Student: How does a binder grip a patch of strands where greasy side chains lie among charged ones? Covering hydrocarbon is favorable, but pulling water away from polar groups has a cost.

Tutor: That is the problem posed by this PD-(D/E)XK nuclease domain-containing protein from Chitinophagaceae. The structures and binding outcomes we discuss are all predictions, with no measured affinities behind them.

Student: The target sequence, possibly a single domain, is: MFHIIVHLTFKRLGLDVRSEVHSSTGRCDVLVFTEQFIFAIELKLNGTAPSALDQIFEKGYLRPYQLEDRKKIAIGISFSSEKRSVEEFLVKEVN

The starting binder, a nanobody, is: QVQLQESGGGLVQPGGSLRLSCAASGDISKIGIMGWYRQAPGHQRELVAVKIIGVVEIYTESVKGRFTISRDNARKMVYLQMNSLKPEDTAVYYCNADPGLDYSIRPNSPGYWGQGTQVTVSS

The predicted pose of the binder on its target:
């Protein structure tokens, strides 16, 4: 469902992609594991990119991996259903 | 310290294909975020495709499955392959690069921008 609105592509061999499905709020969650990075990606329909980032932190999507050596990257995306386009995204390295 | 120049635009019939190129005048290997944006007359500039840390690619819904972003650091190039073109894809296309990881993308985002290349899709 979350991939219907925003197309996500992963290029390298050995990637581990996990789509965590959903809370009752209908938001999209994706975790991507690479050799060097762990990504958490949250999309907000008709919301804001800062609020998508805040949800990643509040729900602790990266917390289980906080002792990992890999860098943790949070990506928050906002999408406008009226414009049918990505309004904004934010990328933040998390310690 | 990076200059970007787009090329490959032109007039094409619906259903056709174009490959946009973005040539950089500097080393882009340390630039974590590269993207393509477009602007039609009377509209705000919108995201088309972005590639983050060489791994994550994000596409706007209207181009899903039709457009592909790629980059070649050795040749200092970023590409947008555009297939199954529609009249709605008519716009000036801009290349963008951002060296930072704390990155906000909006129509007037900071970073390096090209001058644009016109794509016109019409019968």
């Amino acid at each position: 469902m979350f991939h219907i609105i925003v197309h996500l592509t992963f290029k390298r061999l050995g990637l581990d992609v996990r789509s965590e499905v959903h809370s009752s709020t209908g938001r999209c969650d994706v975790l991507v594991f690479t050799e060097q990075f762990i990504f958490a990606i949250e999309l907000k329909l008709n919301g804001t990119a800062p609020s998508a980032l805040d949800q990643i932190f509040e729900k602790g999507y990266l917390r289980p991996y906080q002792l990992e050596d890999r860098k943790k990257i949070a990506i928050g995306i906002s999408f406008s259903s009226e414009k049918r386009s990505v309004e904004e995204f934010l990328v933040k390295e998390v310690n | 310290q990076v200059q970007l120049q787009e090329s490959g635009g032109g007039l094409v019939q619906p259903g056709g294909s174009l490959r946009l190129s973005c040539a950089a005048s500097g080393d882009i290997s340390k630039i974590g975020i590269m993207g393509w944006y477009r602007q039609a007359p009377g509209h705000q500039r919108e995201l088309v495709a972005v590639k983050i840390i060489g791994v994550v690619e994000i596409y706007t819904e209207s181009v899903k499955g039709r457009f592909t972003i790629s980059r070649d650091n050795a040749r200092k190039m970023v590409y947008l392959q555009m297939n199954s073109l529609k009249p709605e894809d008519t716009a000036v296309y801009y290349c963008n690069a951002d060296p930072g990881l704390d990155y906000s993308i909006r129509p007037n985002s900071p970073g390096y921008w090209g001058q644009g290349t016109q794509v016109t899709v019409s019968s």

Tutor: We number each chain sequentially, without an antibody scheme. Replacements are always in the binder, and each candidate is compared with the template, the best design so far.

Student: What is your verdict on V56T, E57G, Y103K and S104T together: help, hindrance or neither?

Tutor: A large predicted hindrance. In CDR2, V56 packs against target F39, I41 and I75, and E57 makes a backbone hydrogen bond with target T9. In CDR3, Y103 rests on target F89, while S104 only grazes that strand. The candidate has no reliable docking. Adding polarity at greasy contacts may be costly, but no single replacement can be blamed.

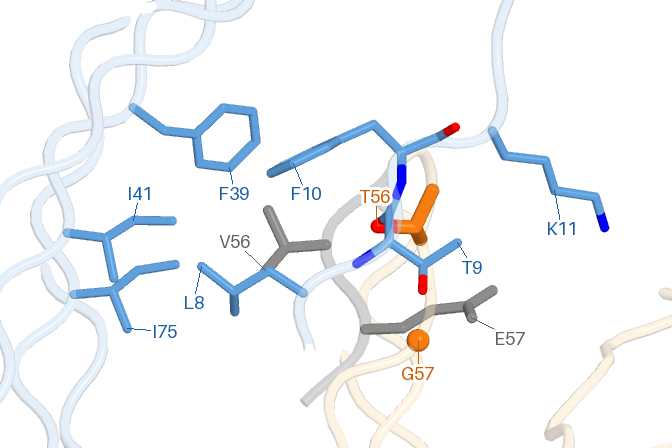
V56T and E57G overlaid on the earlier pose near target T9, F39, I41 and I75, with old side chains gray, new ones orange and target residues blue. Here and below, any dashes link polar atoms that lie close in one sampled model; the text follows the consensus of the predictions, so the two can differ.

Student: Suppose I skip V55P. Would I miss a better binder?

Tutor: No, predicted binding declines. Proline keeps this CDR2 position's contacts with target T34 and F39 and adds L15. However, binder I53 loses target F39 and I73, and binder V56 loses I41. The rigid ring probably distorts the loop at its neighbors' expense.

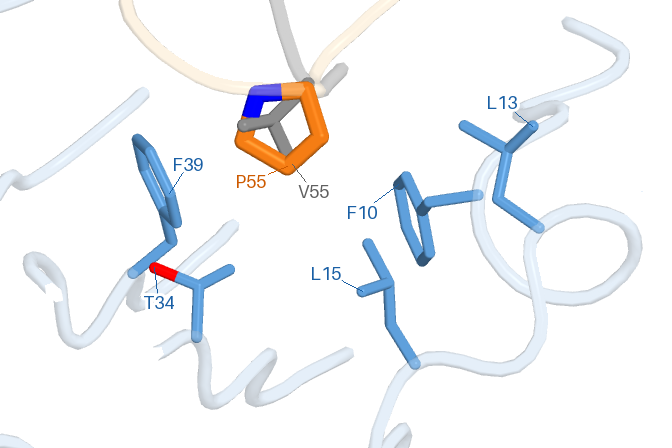
V55P with target L15, T34 and F39.

Student: True or false: I105V boosts predicted affinity.

Tutor: False; it stays about level. The shorter CDR3 side chain still rests on target F89, though packing against E88 and the backbone bond to F89 disappear. Binder E57 gains a hydrogen bond to target T9, which may compensate. The template keeps I105.

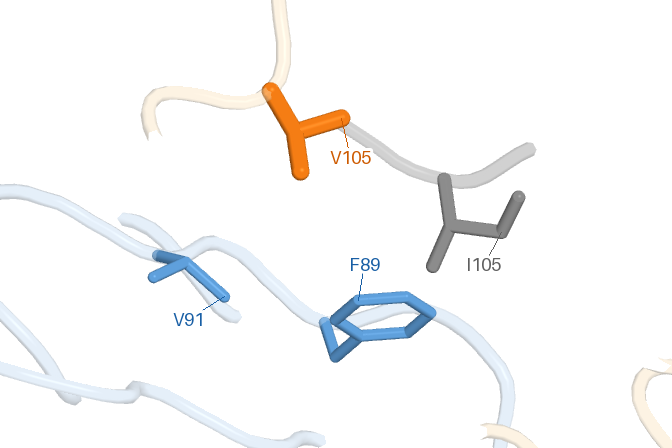
I105V near target F89 and V91, with the old binder overlaid on the new pose.

Student: What happens to binding if I introduce V56I and Y103V?

Tutor: It is predicted to increase, and this becomes the template. I56 retains target F39, I41 and I75, and its extra carbon brings V32 within reach. V103 gives up the tyrosine's packing on target F89, while binder L101 now packs on target V91 and D102 bonds to V91's backbone. Fuller packing or a better seated CDR3 could each account for the gain.

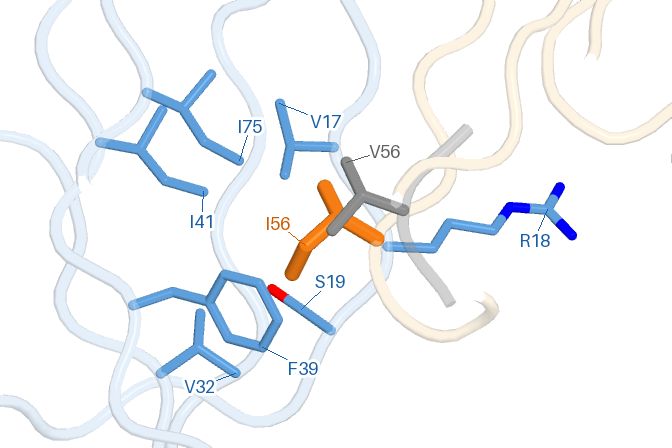
V56I with target V32, F39, I41 and I75.

Student: Quick question: does I58Y improve binding?

Tutor: No, predicted binding is far worse. The template's I58, in CDR2, only brushes target L15, D16, V17 and I77, yet tyrosine leaves no dependable pose. Those light contacts explain little, though there may be no room for a ring.

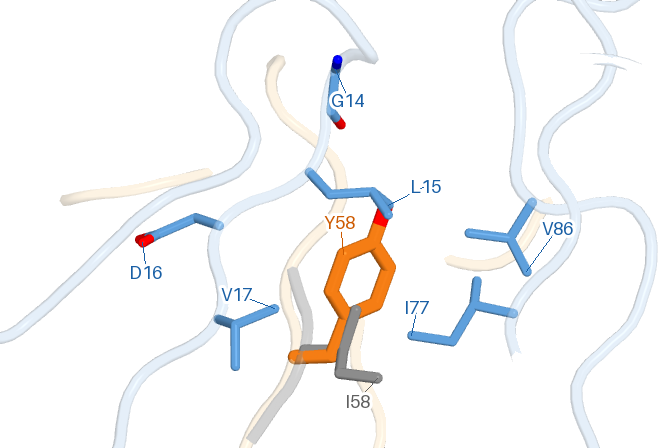
I58Y overlaid on the earlier pose near target L15, D16, V17 and I77.

Student: Tighter or looser after I52M with Y59E?

Tutor: Much looser, by prediction, with no convincing complex. Both lie in CDR2: I52 packs on target I75, F89 and V91, while Y59 lies against target R18 and bonds to D16's backbone. Flexible methionine may fill that hydrophobic space less well, but the glutamate could also be responsible.

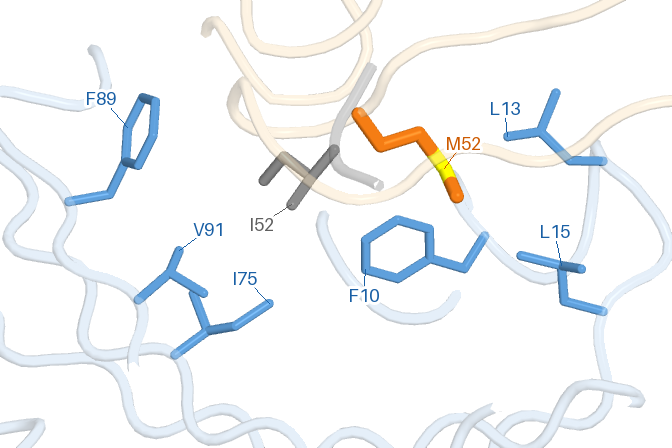
I52M with target I75, F89 and V91.

Student: How would you judge I56L?

Tutor: A hindrance in the model. Leucine trades target V32, F39, I41 and I75 for F10, and binder I52 loses I75. New contacts from binder E61 to target I5 and from binder V103 to target V91's backbone don't make up for it. Since leucine and isoleucine are isomers, shape appears to matter here, perhaps the branch beside the backbone that isoleucine shares with valine.

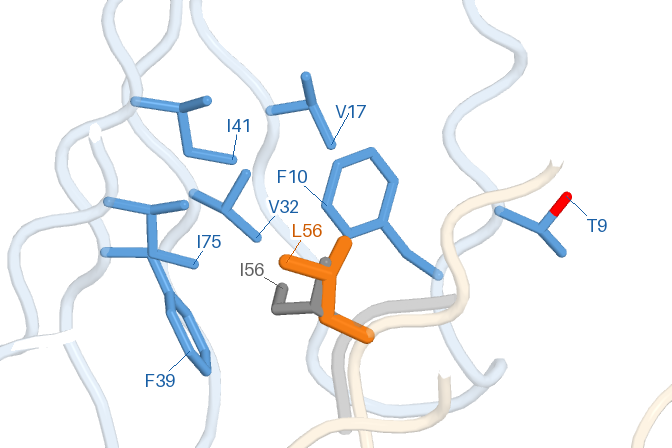
I56L with target F10, V32, F39, I41 and I75.

Student: If I pass over V55T, D102Q, R106H and P107D as a set, do I lose a better binder?

Tutor: No, expected binding falls sharply, and no trustworthy pose emerges. In the template, V55 packs on target F37 and F39, D102 and R106 form salt bridges with target K92 and E88 respectively, and P107 skims target V86 and E87. Giving up both charge pairs while placing a hydroxyl among aromatic rings is plausibly costly, though the effects can't be separated.

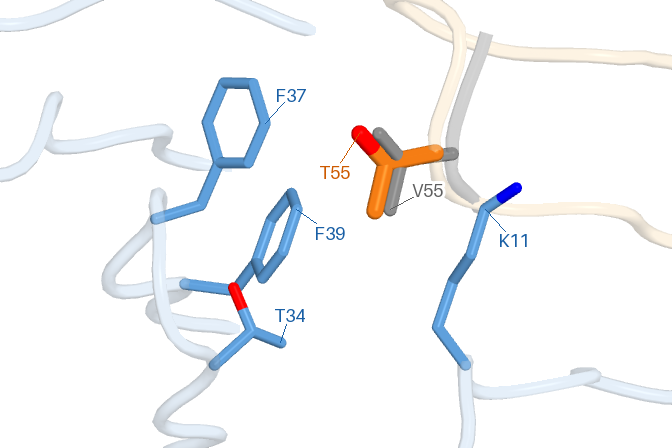
V55T with target T34, F37 and F39.

Student: True or false: I56S with S104F raises affinity.

Tutor: False; predicted affinity drops steeply, and the docking is uncertain. Small, polar serine is a poor substitute for I56 among target V32, F39, I41 and I75. Phenylalanine also removes the hydroxyl through which S104 bonds to target E88. I suspect the emptied hydrophobic patch, but either could contribute.

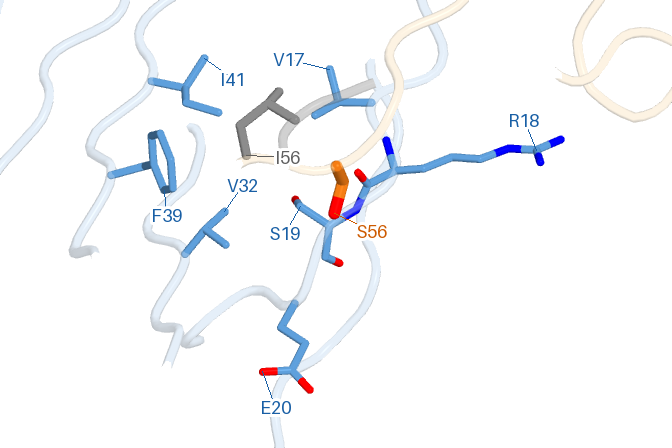
I56S overlaid on the earlier pose near target V32, F39 and I41.

Student: Say I introduce I33F. What does binding do?

Tutor: It decreases greatly in the prediction. I33, in CDR1, packs on target F89 and V91, whereas phenylalanine finds no stable contact. Binder I56 loses target V32, L101 loses V91, and framework Q44 loses its hydrogen bond to target K83. Such scattered losses suggest that the ring unseats the binder.

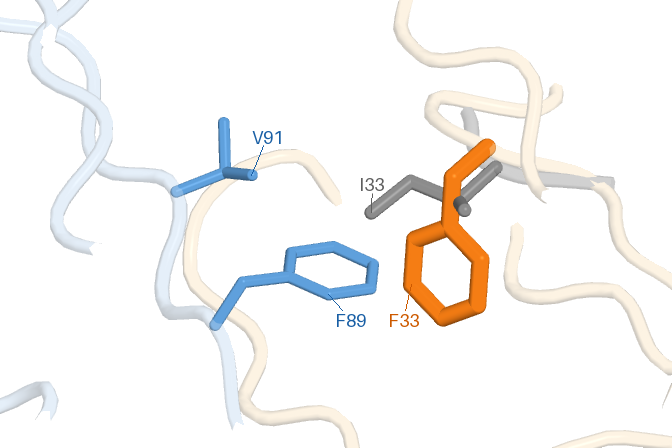
I33F with target F89 and V91.

Student: Does S104I make it bind better?

Tutor: Yes, predicted binding goes up, and this is the new template. Serine's hydrogen bond to target E88 gives way to packing against P50, E88 and L90. Binder I56 also reaches target F10, and framework E61 gains target I5 and a salt bridge with R84. Covering hydrocarbon seems worth more here than a hydrogen bond that water could supply.

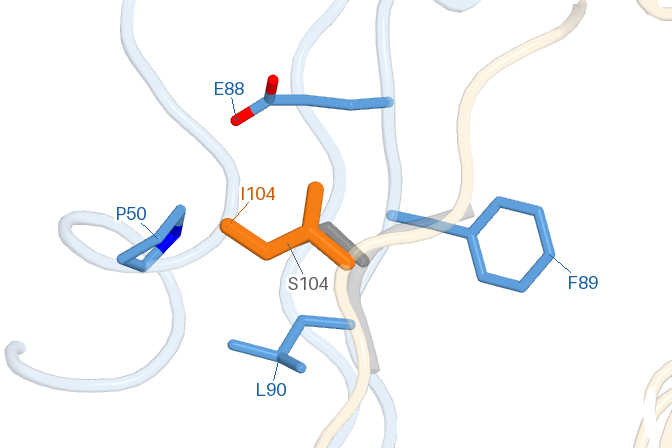
S104I with target P50, E88 and L90.

Student: Tighter or looser with E57H and S109D?

Tutor: Neither, really, in the model, so the template stands. E57 only grazes target T9, F10 and L13, while H57 makes a backbone bond with target R18. CDR3 position 109 has no lasting contact either way. Binder D102 gains packing on target K92, but I56, I58 and E61 lose target F10, I77 and I5 respectively, so gains and losses may cancel.

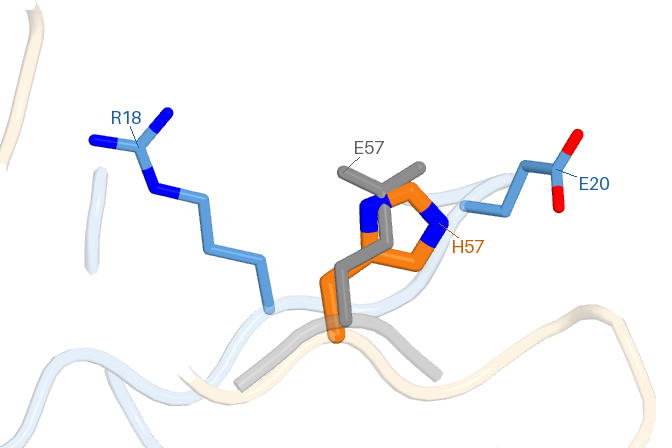
E57H near target R18 and E20, with the old binder overlaid on the new pose.

Student: Is I28V a help, a hindrance or neither?

Tutor: Neither, as predicted. This CDR1 position makes no persistent target contact with either side chain, so trimming a carbon presumably goes unnoticed. I28 stays.

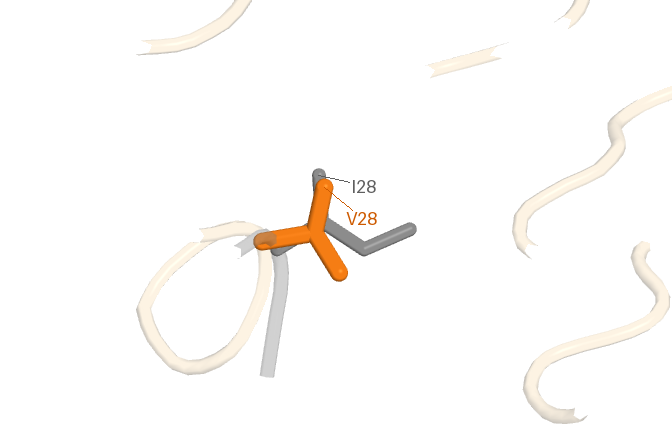
I28V, with no target residue close enough to be drawn.

Student: Would skipping the combination I53L, E57H, G100R and N108S mean missing a better binder?

Tutor: Yes, it is predicted to bind better and becomes the template. L53 covers target F37, F39 and I73, as isoleucine does. H57 now packs on target T9 and hydrogen-bonds to its backbone, while CDR3's R100 and S108 make no regular contact. Binder D102 gains packing on target K92, and I104 loses L90. Histidine is a tempting explanation, but it brings no gain alongside S109D, so the credit belongs to the set.

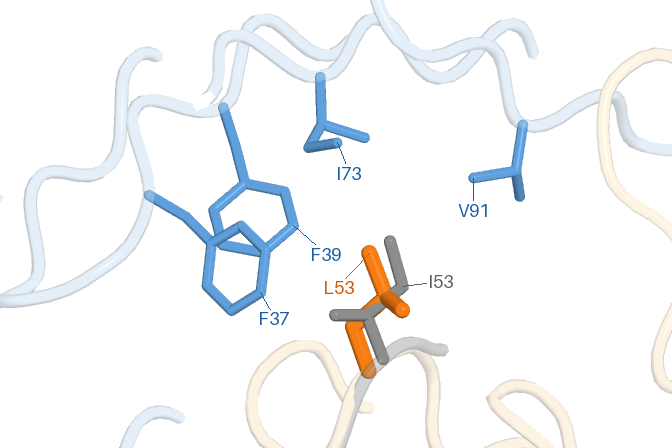
I53L with target F37, F39 and I73.

Student: True or false: I33V, H57E, D102V and P107S together strengthen binding.

Tutor: False; computed affinity falls a long way. V33 keeps target F89 but misses V91, E57 lets go of T9, and S107 loses proline's faint touch on V86 and E87. V102 keeps the backbone bond to target V91 but loses the packing and salt bridge with K92. Binder I104 also leaves target P50 and E88, and I105 loses its backbone bond to F89, suggesting that CDR3 partly peels away.

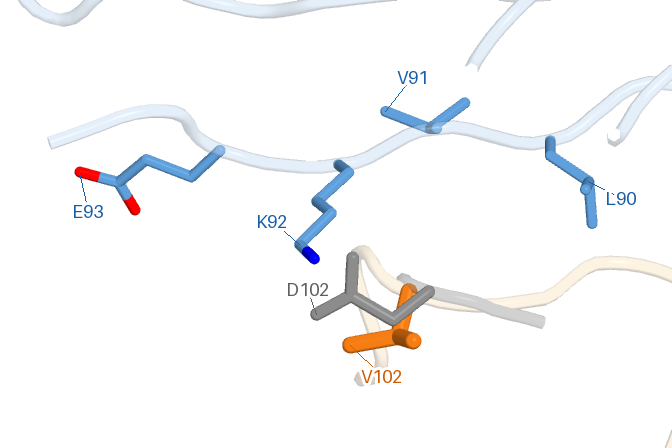
D102V with target V91 and K92.

Student: And if I introduce P107V alone?

Tutor: Predicted binding decreases. Proline only skims target V86 and E87, and valine makes no sustained contact, so the contacts hardly explain it. Proline's restricted backbone may help hold CDR3 in shape.

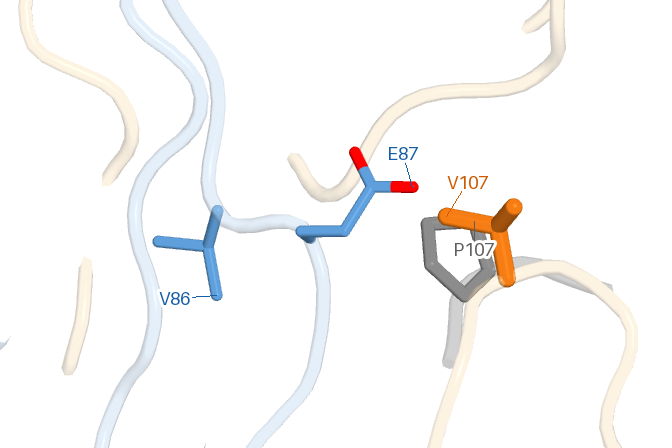
P107V with target V86 and E87.

Student: Does Y59G improve binding?

Tutor: No, it is expected to stay about the same. Glycine loses the tyrosine's packing on target H7, and binder H57 loses its bond to target T9's backbone. Both contacts appear dispensable, although the template keeps Y59.

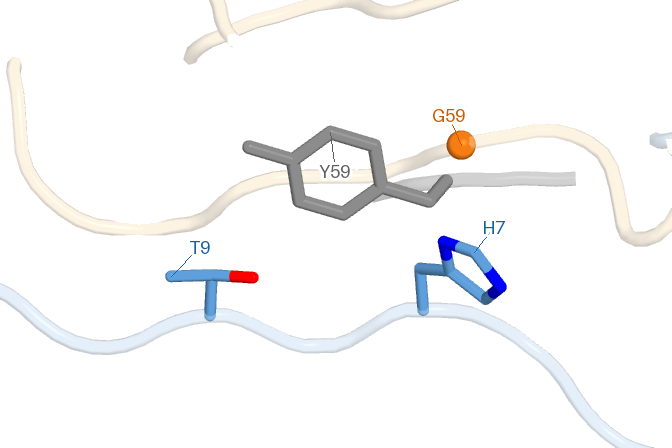
Y59G with target H7 and T9.

Student: Tighter or looser after I56S, L101I, D102F and I104T?

Tutor: Far looser, the model says, and the pose changes. S56 leaves most of its hydrophobic patch, bonding to target T34 and Q36 and touching F37 and F39. I101 moves from target V91 to V6, T9 and F10, and F102 swaps V91 and K92 for I77 and F89. T104 abandons target P50 and E88 and merely brushes F2. Removing several anchors at once probably costs the original fit.

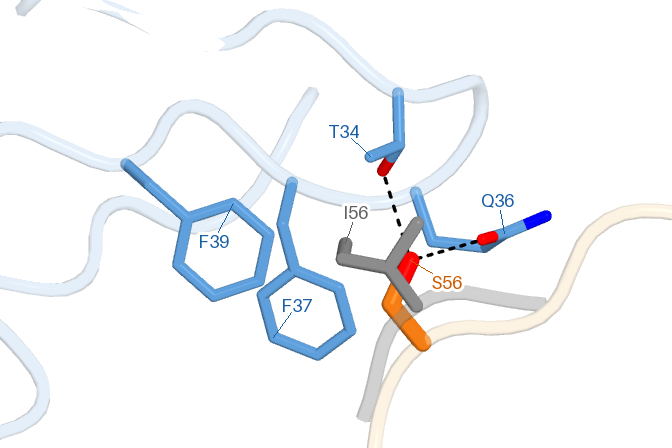
I56S near target T34, Q36, F37 and F39, with the old binder overlaid on the new pose.

Student: Which design is best overall?

Tutor: The template carrying I53L, V56I, E57H, G100R, Y103V, S104I and N108S. It has a confidently modelled interface and is predicted to bind far better than the start.

Its sequence is: QVQLQESGGGLVQPGGSLRLSCAASGDISKIGIMGWYRQAPGHQRELVAVKILGVIHIYTESVKGRFTISRDNARKMVYLQMNSLKPEDTAVYYCNADPRLDVIIRPSSPGYWGQGTQVTVSS

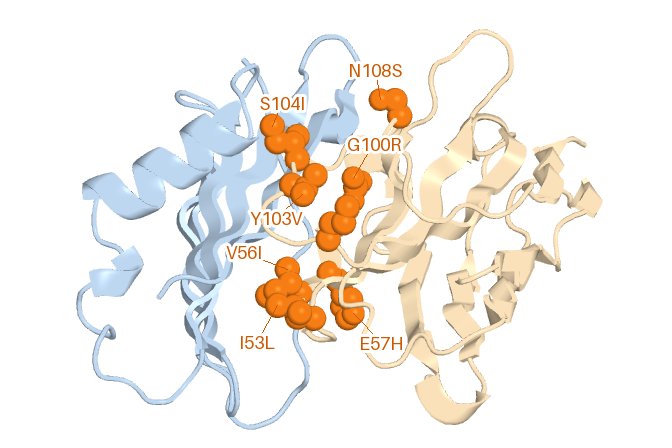
The whole final complex, with the target pale blue, the binder pale orange and side chains that differ from the start as orange spheres.

Student: So what does this target want from a binder?

Tutor: The predictions favor well-fitted aliphatic side chains over its hydrophobic strands. Binder I56 covers target F10, V32, F39, I41 and I75, flanked by L53 and V55 around F37 and F39, while I33 and I52 rest on target F89 and V91. In CDR3, they favor isoleucine over serine at 104, against target P50 and E88. That loop also pairs with the target's backbone at F89 and V91, and matches D102 to target K92 and R106 to E88, though these salt bridges are never tested alone.

The predictions disfavor aromatic rings at binder positions 33 and 58, proline at 55, leucine at 56 and valine in place of P107. Polar residues at 56 also look risky, although they appear only in combinations. Valine at 28 or 105 and glycine at 59 are tolerated, with no predicted gain.